# Tuning a minibinder against ureidoacrylate peracid hydrolase

The binder covers a patch of ureidoacrylate peracid hydrolase made of three loops and the helical residues beside them. The patch mixes exposed backbone and charged side chains with a tryptophan and a phenylalanine. The 89-residue minibinder meets it with its third and fourth helices.

Target sequence: MESVIVVDMVVDFLRGKLATGRETAVIEPLLSLLSAARRSRRSVIYVSDAHLPHDPELRVWGEHAMKGSEGARIVAELAPQNGDYVLEKRTYSAFFETGLDSLLRSLGVDTVILTGLHTHLCIRHSAAGAFFRGYRILVPVDCVGAFTEQEQTSGLEYLRRNYGAEMTTSSNLAQRLSFESSRPADGE

Starting binder: MLEEVRRRLLRLKREYEYYSQTEDMEELARYFRRLVAAARRIGDDKKVDMFVELGDRAIEEGSLSLLKNLIRIFLDLMIEKVERAIAAQ

In silico complex, binder last:
């Protein structure tokens, strides 16, 4: 069973303190994928930065995505829907002290579709978390973004080579999920 | 002309080794303004305006770390843009 993990699609990364302008390209393909995932009864889980004042990342990146701030809000285009899950994180990995692993286990998930920002940072560290816990990893390349093209290319290669992540696209995944959902249920 | 902008951006990128270590906000802000001036010669004013706004906010907040990261990202994006523009000639 697959789950779509939406990492850090928040105001500060799309429009605010750390926005580069490249991140908005992720929105449309991700919207399409989330729609397909929900129709196919796959879980959608948002895991987003919500920093506290003493979080170590603030020494590296400055104040951003602070818990309760506008900057930490998931962008309106990708607003969670009924039945979606929303978790907060304080550092790069979506698995680090978030409860994501226990939630995925309770949902019967063995495969994570990693989406969002940034390919070479939070996505990379979330992929490590998934790999260490035995999840299969799918990365729709049009649903992840880095600060630069070089970081995108090298980040994707790192995930493929070191974690066995399967590179795909939002359109290919949407087709796969729709096909699997149209199969007769066991004994139904 | 694009080659001259590219050379200036690459020089600024080499200078980043020094400026990434500074604790002097005024020095870092002057370096940022040199990058802005070079970037405007490419002609992508909307993106340059966005980085100016973000950089000014970092300066007003006194966040050296944020400004250093913005400068690094901005440098790399502008170098990518000018190299693509040269390749399209």
């Amino acid at each position: 069973m697959e789950s779509v993990i939406v990492v850090d699609m928040v105001v500060d990364f799309l429009r605010g303190k750390l926005a580069t302008g490249r991140e908005t390209a992720v929105i449309e393909p991700l919207l399409s994928l989330l729609s397909a995932a929900r129709r196919s009864r796959r879980s959608v889980i948002y895991v987003s930065d919500a920093h506290l004042p003493h979080d170590p990342e603030l020494r590296v990146w400055g104040e951003h995505a602070m818990k309760g701030s506008e900057g930490a809000r998931i962008v309106a285009e990708l607003a969670p829907q009924n039945g979606d899950y929303v978790l907060e994180k304080r550092t790069y990995s979506a698995f680090f002290e978030t409860g994501l692993d226990s939630l995925l286990r309770s949902l019967g998930v063995d495969t994570v579709i990693l989406t969002g920002l940034h390919t070479h940072l939070c996505i990379r560290h979330s992929a490590a978390g998934a790999f260490f816990r035995g999840y299969r990893i799918l990365v729709p390349v049009d649903c992840v973004g880095a600060f630069t093209e070089q970081e995108q290319t090298s980040g994707l290669e790192y995930l493929r080579r070191n974690y066995g992540a399967e590179m795909t696209t939002s359109s290919n995944l949407a087709q796969r999920l729709s096909f699997e959902s149209s199969r007769p249920a066991d004994g139904e | 002309m694009l080659e001259e902008v590219r050379r200036r951006l690459l020089r600024l990128k080499r200078e980043y080794e020094y400026y990434s270590q500074t604790e002097d906000m005024e020095e870092l802000a002057r370096y940022f303004r040199r990058l802005v001036a070079a970037a405007r010669r490419i002609g992508d004013d909307k993106k340059v305006d966005m980085f100016v706004e973000l950089g000014d906010r970092a300066i007003e907040e006194g966040s050296l770390s944020l400004l250093k990261n913005l400068i690094r990202i901005f440098l790399d994006l502008m170098i990518e843009k000018v190299e693509r523009a040269i390749a399209a000639q």

The three target stretches are R15 to R22, L58 to E63, and F147 to E151. However plausible they look, the structures and binding effects here are all computed, not measured. Each variant is built on the best design so far, called the parent, and compared with it.

## 1. L54K

Binder L54, on helix 3, rests against target K17. L54K is predicted to leave the design a far stronger binder, and it becomes the parent.

The lysine hydrogen-bonds to the backbone of target R15 and G16 and lies against A19. Binder L66 shifts from target W61 to K17. Lysine probably suits this spot because its amine reaches backbone carbonyls, to which leucine cannot donate a hydrogen bond.

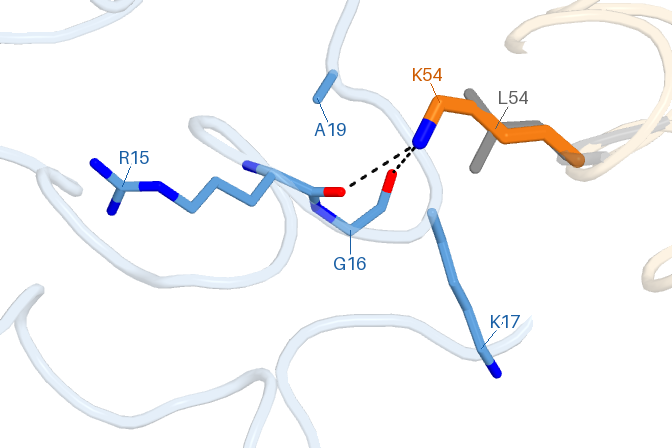
L54K beside target R15, G16, K17 and A19, with the old side chain gray, the new one orange and target residues blue. These views use one predicted model apiece and draw its polar contacts as dashes; a bond that most other predictions lack is treated as absent in the text.

## 2. L66F/R84N

Both changes are on helix 4, where L66 contacts target K17 and L18, and R84 grazes target E149. Predicted binding for the pair is lower, so the parent stays.

F66 keeps target L18 but trades K17 for W61 and G62. The salt bridge from binder E61 to target K17 disappears, as does K54's bond to target R15. The larger ring may shift the binder, though R84N could also contribute.

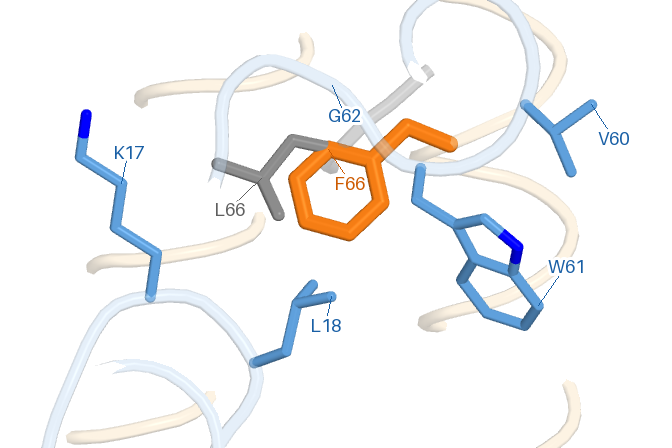
L66F with target K17, L18, V60, W61 and G62.

## 3. R57Y

R57, on binder helix 3, only brushes target K17. The modelled interface for R57Y is likely far worse than the parent's, and the change is dropped.

Tyrosine makes only glancing contact with target K17 and E63. Meanwhile binder E61 and L66 both lose target K17, and K54 loses target R15. The cost seems indirect, with a rigid ring unsettling its neighbours.

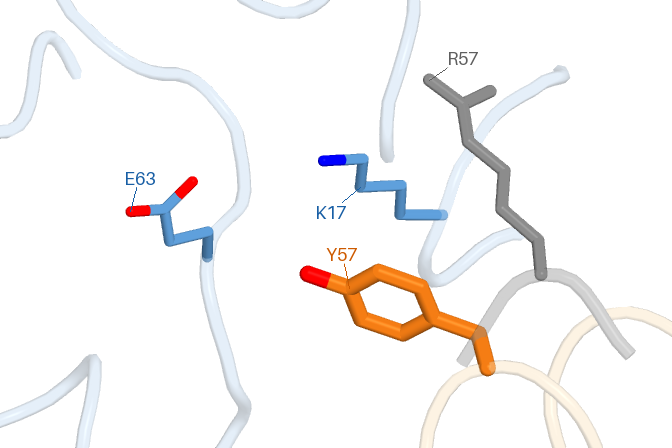
R57Y near target K17 and E63.

## 4. I73E

Binder I73 sits midway along helix 4, against target F147. I73E leaves a far weaker binder in the prediction, so isoleucine stays.

The variant cannot be placed reliably on the target, which leaves no new contacts to read. A likely explanation is that glutamate must shed water to sit by the aromatic ring and gets little in return.

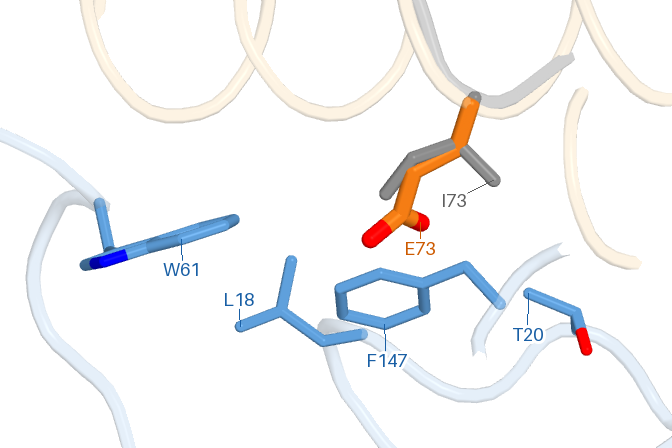
I73E laid onto the parent's pose, with target L18, T20, W61 and F147.

## 5. F51Q/L70F

F51 on helix 3 leans on target T20, while L70 on helix 4 skims target K17 and L18. For F51Q/L70F, computed binding is lower, and neither change is kept.

Q51 hardly reaches target A19 and T20, and F70 finds no lasting partner. Binder K54 swaps its bonds to target R15 and G16 for one to A19, and the E61 salt bridge is lost. Either change might alter how the two helices sit together.

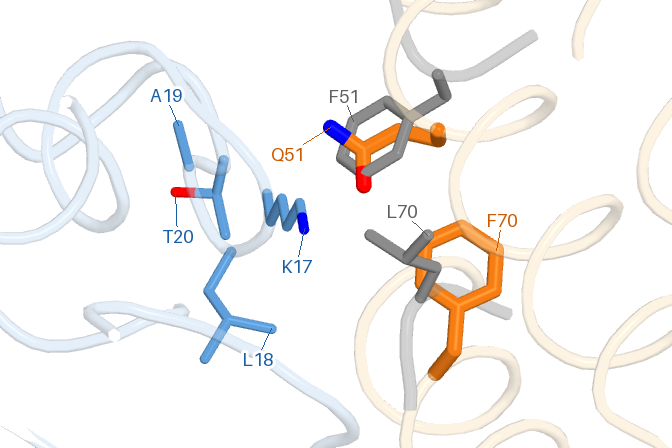
F51Q/L70F with target K17, L18, A19 and T20.

## 6. L35V/S65I

L35, on helix 2, has no consistent contact with the target. S65, early in helix 4, hydrogen-bonds to the backbone of target R59. The predicted interface is likely better than the parent's, and both changes carry forward.

I65 gives up the hydrogen bond but nestles against target R59, V60, W61 and G62, while V35 stays out of contact. The broader nonpolar contact is a plausible source of the gain, although neither change is tested alone.

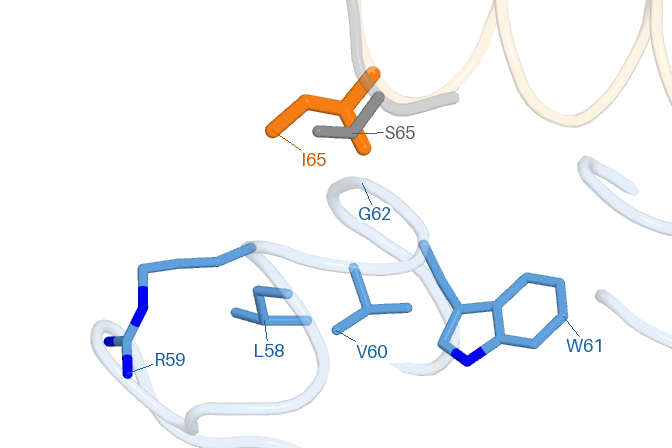
S65I with target residues L58 through G62.

## 7. E80S

Binder E80, late in helix 4, lies against target T148 and E149 and hydrogen-bonds to the backbone of E149 and Q150. E80S is expected to leave the binder weaker, so glutamate stays.

Serine holds none of those contacts. Target E149 and Q150 begin a helix, where free backbone NH groups typically welcome a carboxylate. Serine is uncharged and probably too short to reach them.

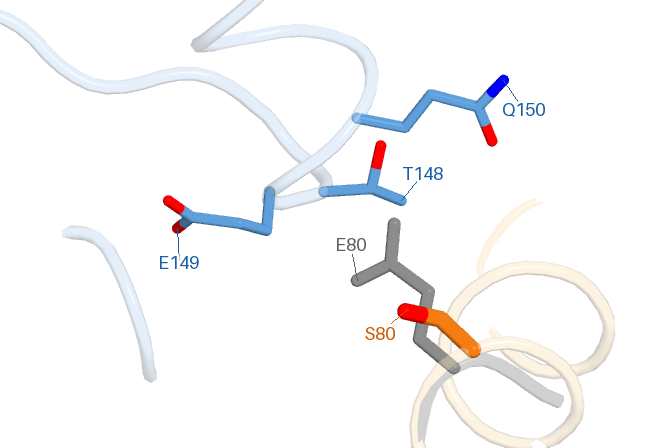
E80S with target T148, E149 and Q150.

## 8. I65K/E80N

These changes lie toward opposite ends of helix 4, where I65 covers target R59 through G62 and E80 holds target T148 through Q150. Predicted binding is far lower, and the parent stands.

No trustworthy bound arrangement emerges. Putting a charge on the nonpolar contact while removing the carboxylate may loosen both ends at once, but their shares of the loss cannot be separated.

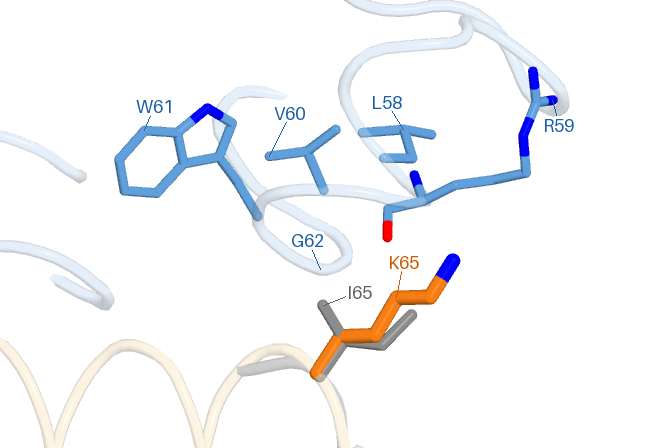
I65K laid onto the parent's pose, with target L58 through G62.

## 9. L66R

Binder L66 lies against target K17 and L18. With L66R, the computed interface is likely far worse than the parent's, so leucine is retained.

Arginine still touches both residues but brings its positive charge close to target K17, which loses its salt bridge with binder E61. Repulsion probably contributes. The variant containing L66F loses that bridge too, suggesting that larger side chains fit poorly here.

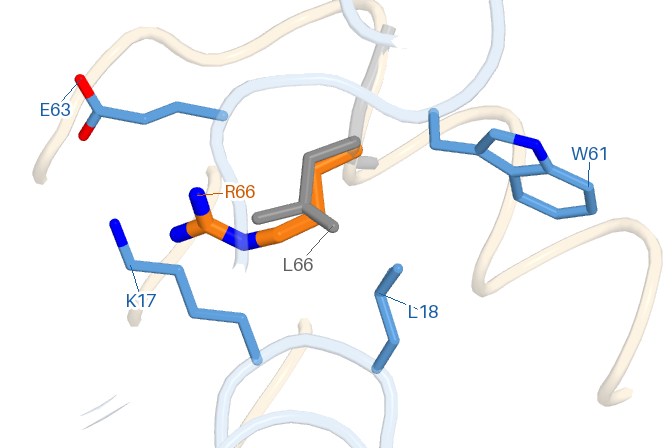
L66R with target K17, L18, W61 and E63.

## 10. L77R

L77, on helix 4, spans two target loops by touching T20 and T148. L77R leaves the design a far weaker predicted binder and is set aside.

R77 gains a hydrogen bond to the backbone of target T20 but sits against the positive R22. Binder M50 and F51 lose target T20, and K54 loses target R15. The added bulk and like charge apparently outweigh both the new bond and a salt bridge from binder R72 to target E151.

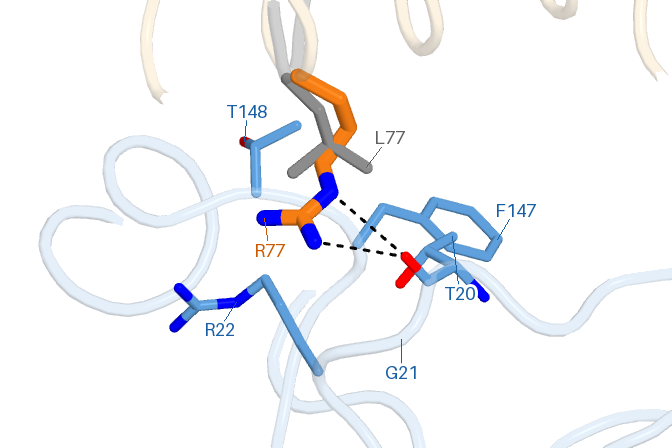
L77R with target T20, G21, R22, F147 and T148.

## 11. E80H

Here histidine replaces the binder glutamate that bonds to the backbone of target E149 and Q150. For E80H, modelled binding is far lower, and the parent is unchanged.

H80 still touches and hydrogen-bonds to both residues, and binder R84 gains a salt bridge with target E149. The backbone bonds are gone, however, which again suggests a need for the carboxylate. The contacts do not explain why histidine costs more than serine.

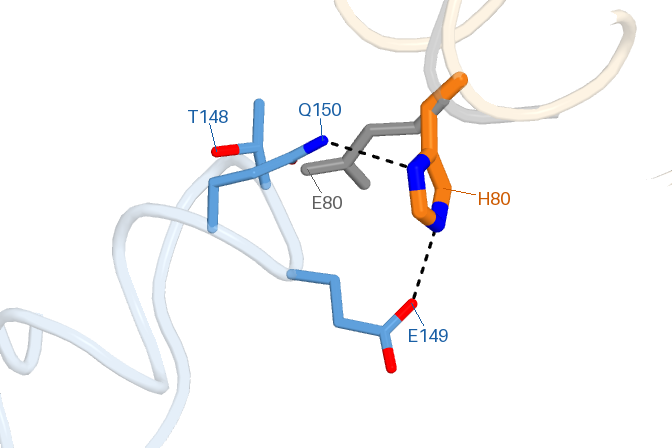
E80H with target T148, E149 and Q150.

## 12. M50F/I86L

M50, on helix 3, touches target T20, while I86 lies off the interface near the binder's C terminus. The predicted interface is likely about equal to the parent's, and the pair is not adopted.

F50 spreads across target A19, T20 and G21, and L86 remains out of contact. Covering more of this loop brings no clear benefit, perhaps because these small residues offer a ring no real pocket.

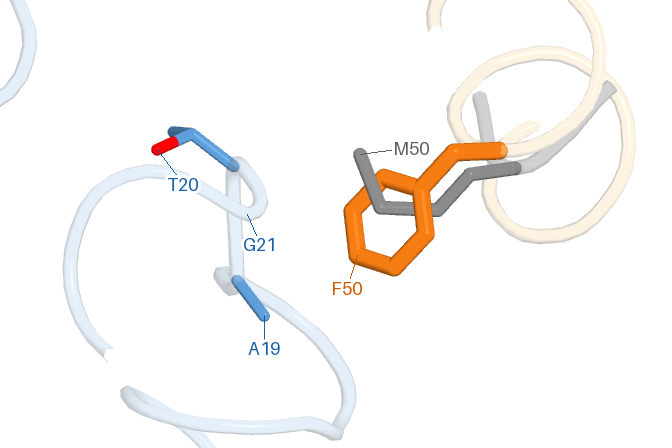
M50F with target A19, T20 and G21.

## 13. F51T/N69L

Binder F51 contacts target T20. N69, on helix 4, hydrogen-bonds to the backbone of target V60 and rests on W61. Together the changes are predicted to leave a far weaker binder, so both are dropped.

L69 keeps target W61, but its side chain cannot hydrogen-bond. T51 falls out of contact, and binder L66 loses target L18. An unpaired target backbone group could explain the loss, as could removing the F51 ring, which also happens in variant 5.

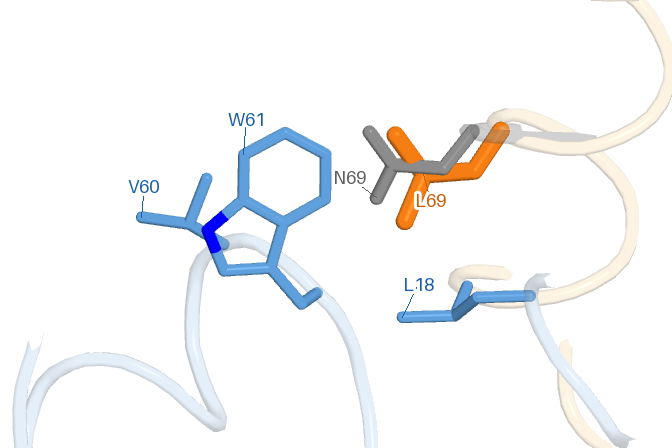
N69L with target L18, V60 and W61.

## 14. M50R/A85E

Binder M50 rests on target T20, and A85, near the end of helix 4, has no regular target partner. Expected binding holds about steady, and the parent stays.

Neither new side chain settles on the target, and binder F51 also lets go of target T20. Taken with variant 12, this suggests that contact from position 50 matters little.

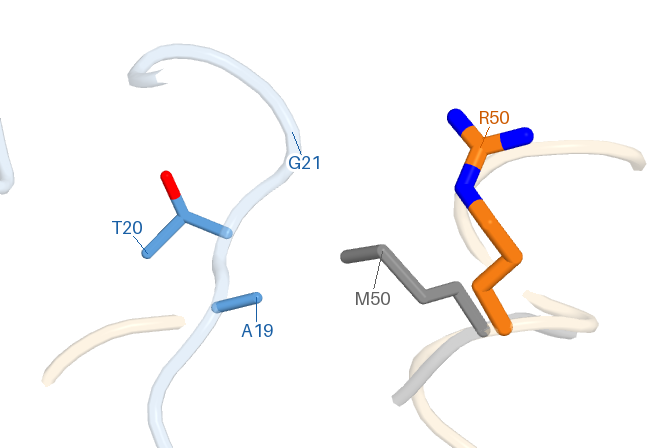
M50R with target A19, T20 and G21.

## 15. E80D/R84K

Binder E80 bonds to the backbone of target E149 and Q150. R84, one turn further along, has no stable contact in this parent. The modelled interface for the pair is likely worse, so neither change is kept.

D80 loses the backbone bonds and leaves its charge near target E149, while K84 forms a salt bridge with that residue. Aspartate is one methylene shorter than glutamate, so reach probably matters as well as charge.

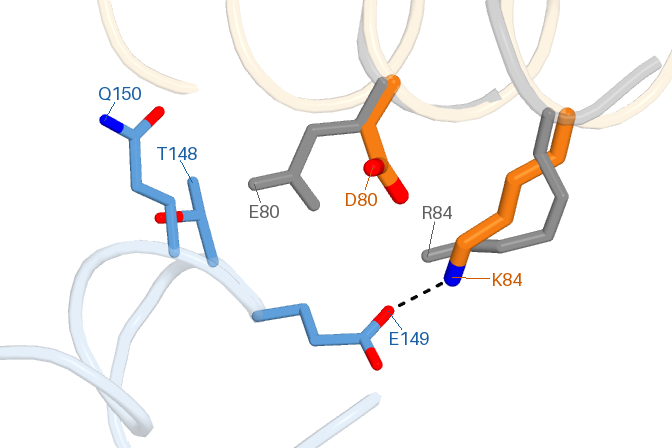
E80D/R84K with target T148, E149 and Q150.

## 16. S63D/L77Q

Binder S63, in the loop before helix 4, just grazes target G62, and L77 sits between target T20 and T148. S63D/L77Q leaves a stronger binder by prediction and becomes the parent.

Binder D63 hydrogen-bonds to the backbone of target E63. Q77 bonds to the backbone of target T20 and F147 and to the T20 side chain. Its neutral amide seems to link two loops without the repulsion that arginine meets, though either change could supply the gain. Elsewhere, binder F51 loses target T20, and binder R57 moves near the like-charged target K17.

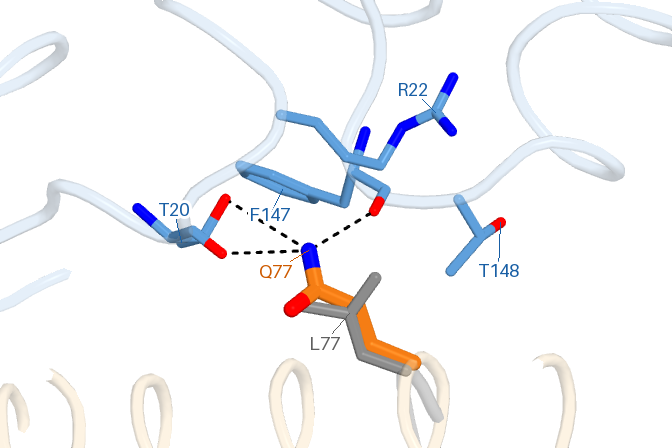
L77Q with target T20, R22, F147 and T148.

## 17. E61Y/R72W

Binder E61, on helix 3, forms the salt bridge with target K17, while R72 on helix 4 lightly touches target W61. Computed binding for the pair is far lower, and the parent is retained.

The variant's placement is too uncertain to assign contacts. Losing the charge pair is a plausible cause, but either bulky ring might also crowd the interface.

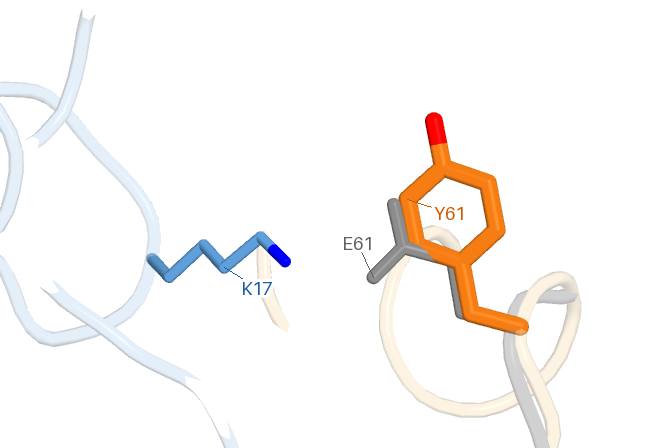
E61Y laid onto the parent's pose, with target K17.

## The resulting design

The best design is variant 16, which carries L35V/L54K/S63D/S65I/L77Q. It is predicted to bind far better than the start, and its interface is modelled with confidence.

Final binder: MLEEVRRRLLRLKREYEYYSQTEDMEELARYFRRVVAAARRIGDDKKVDMFVEKGDRAIEEGDLILLKNLIRIFLDQMIEKVERAIAAQ

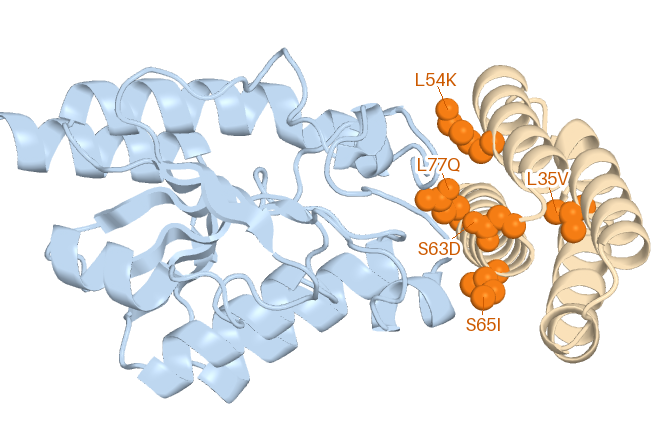
The whole final complex, with the target pale blue, the binder pale orange and side chains that differ from the start as orange spheres.

## What this target wants

The predictions favor polar side chains that reach the target's exposed backbone. Lysine at binder position 54, bonding to target R15, and glutamate at 80, bonding to target E149 and Q150, have the clearest support. Binder D63, N69 and Q77 follow the same pattern, though their evidence comes from paired changes.

Between these bonds, the predictions favor medium-sized nonpolar residues on helix 4: I65 on target R59 through G62, L66 on target K17 and L18, and I73 on target T20 and F147. They also favor keeping binder E61 paired with target K17, since every variant that loses this bridge ranks lower. Binder R57 and probably F51 are best left alone, while position 50 is tolerant.

The changes to avoid, by these predictions, are arginine at binder 66 or 77, beside target K17 and R22, an acid at 73, and any of the tested replacements for glutamate at 80. New aromatic rings also deserve caution, as no variant that adds one improves predicted binding.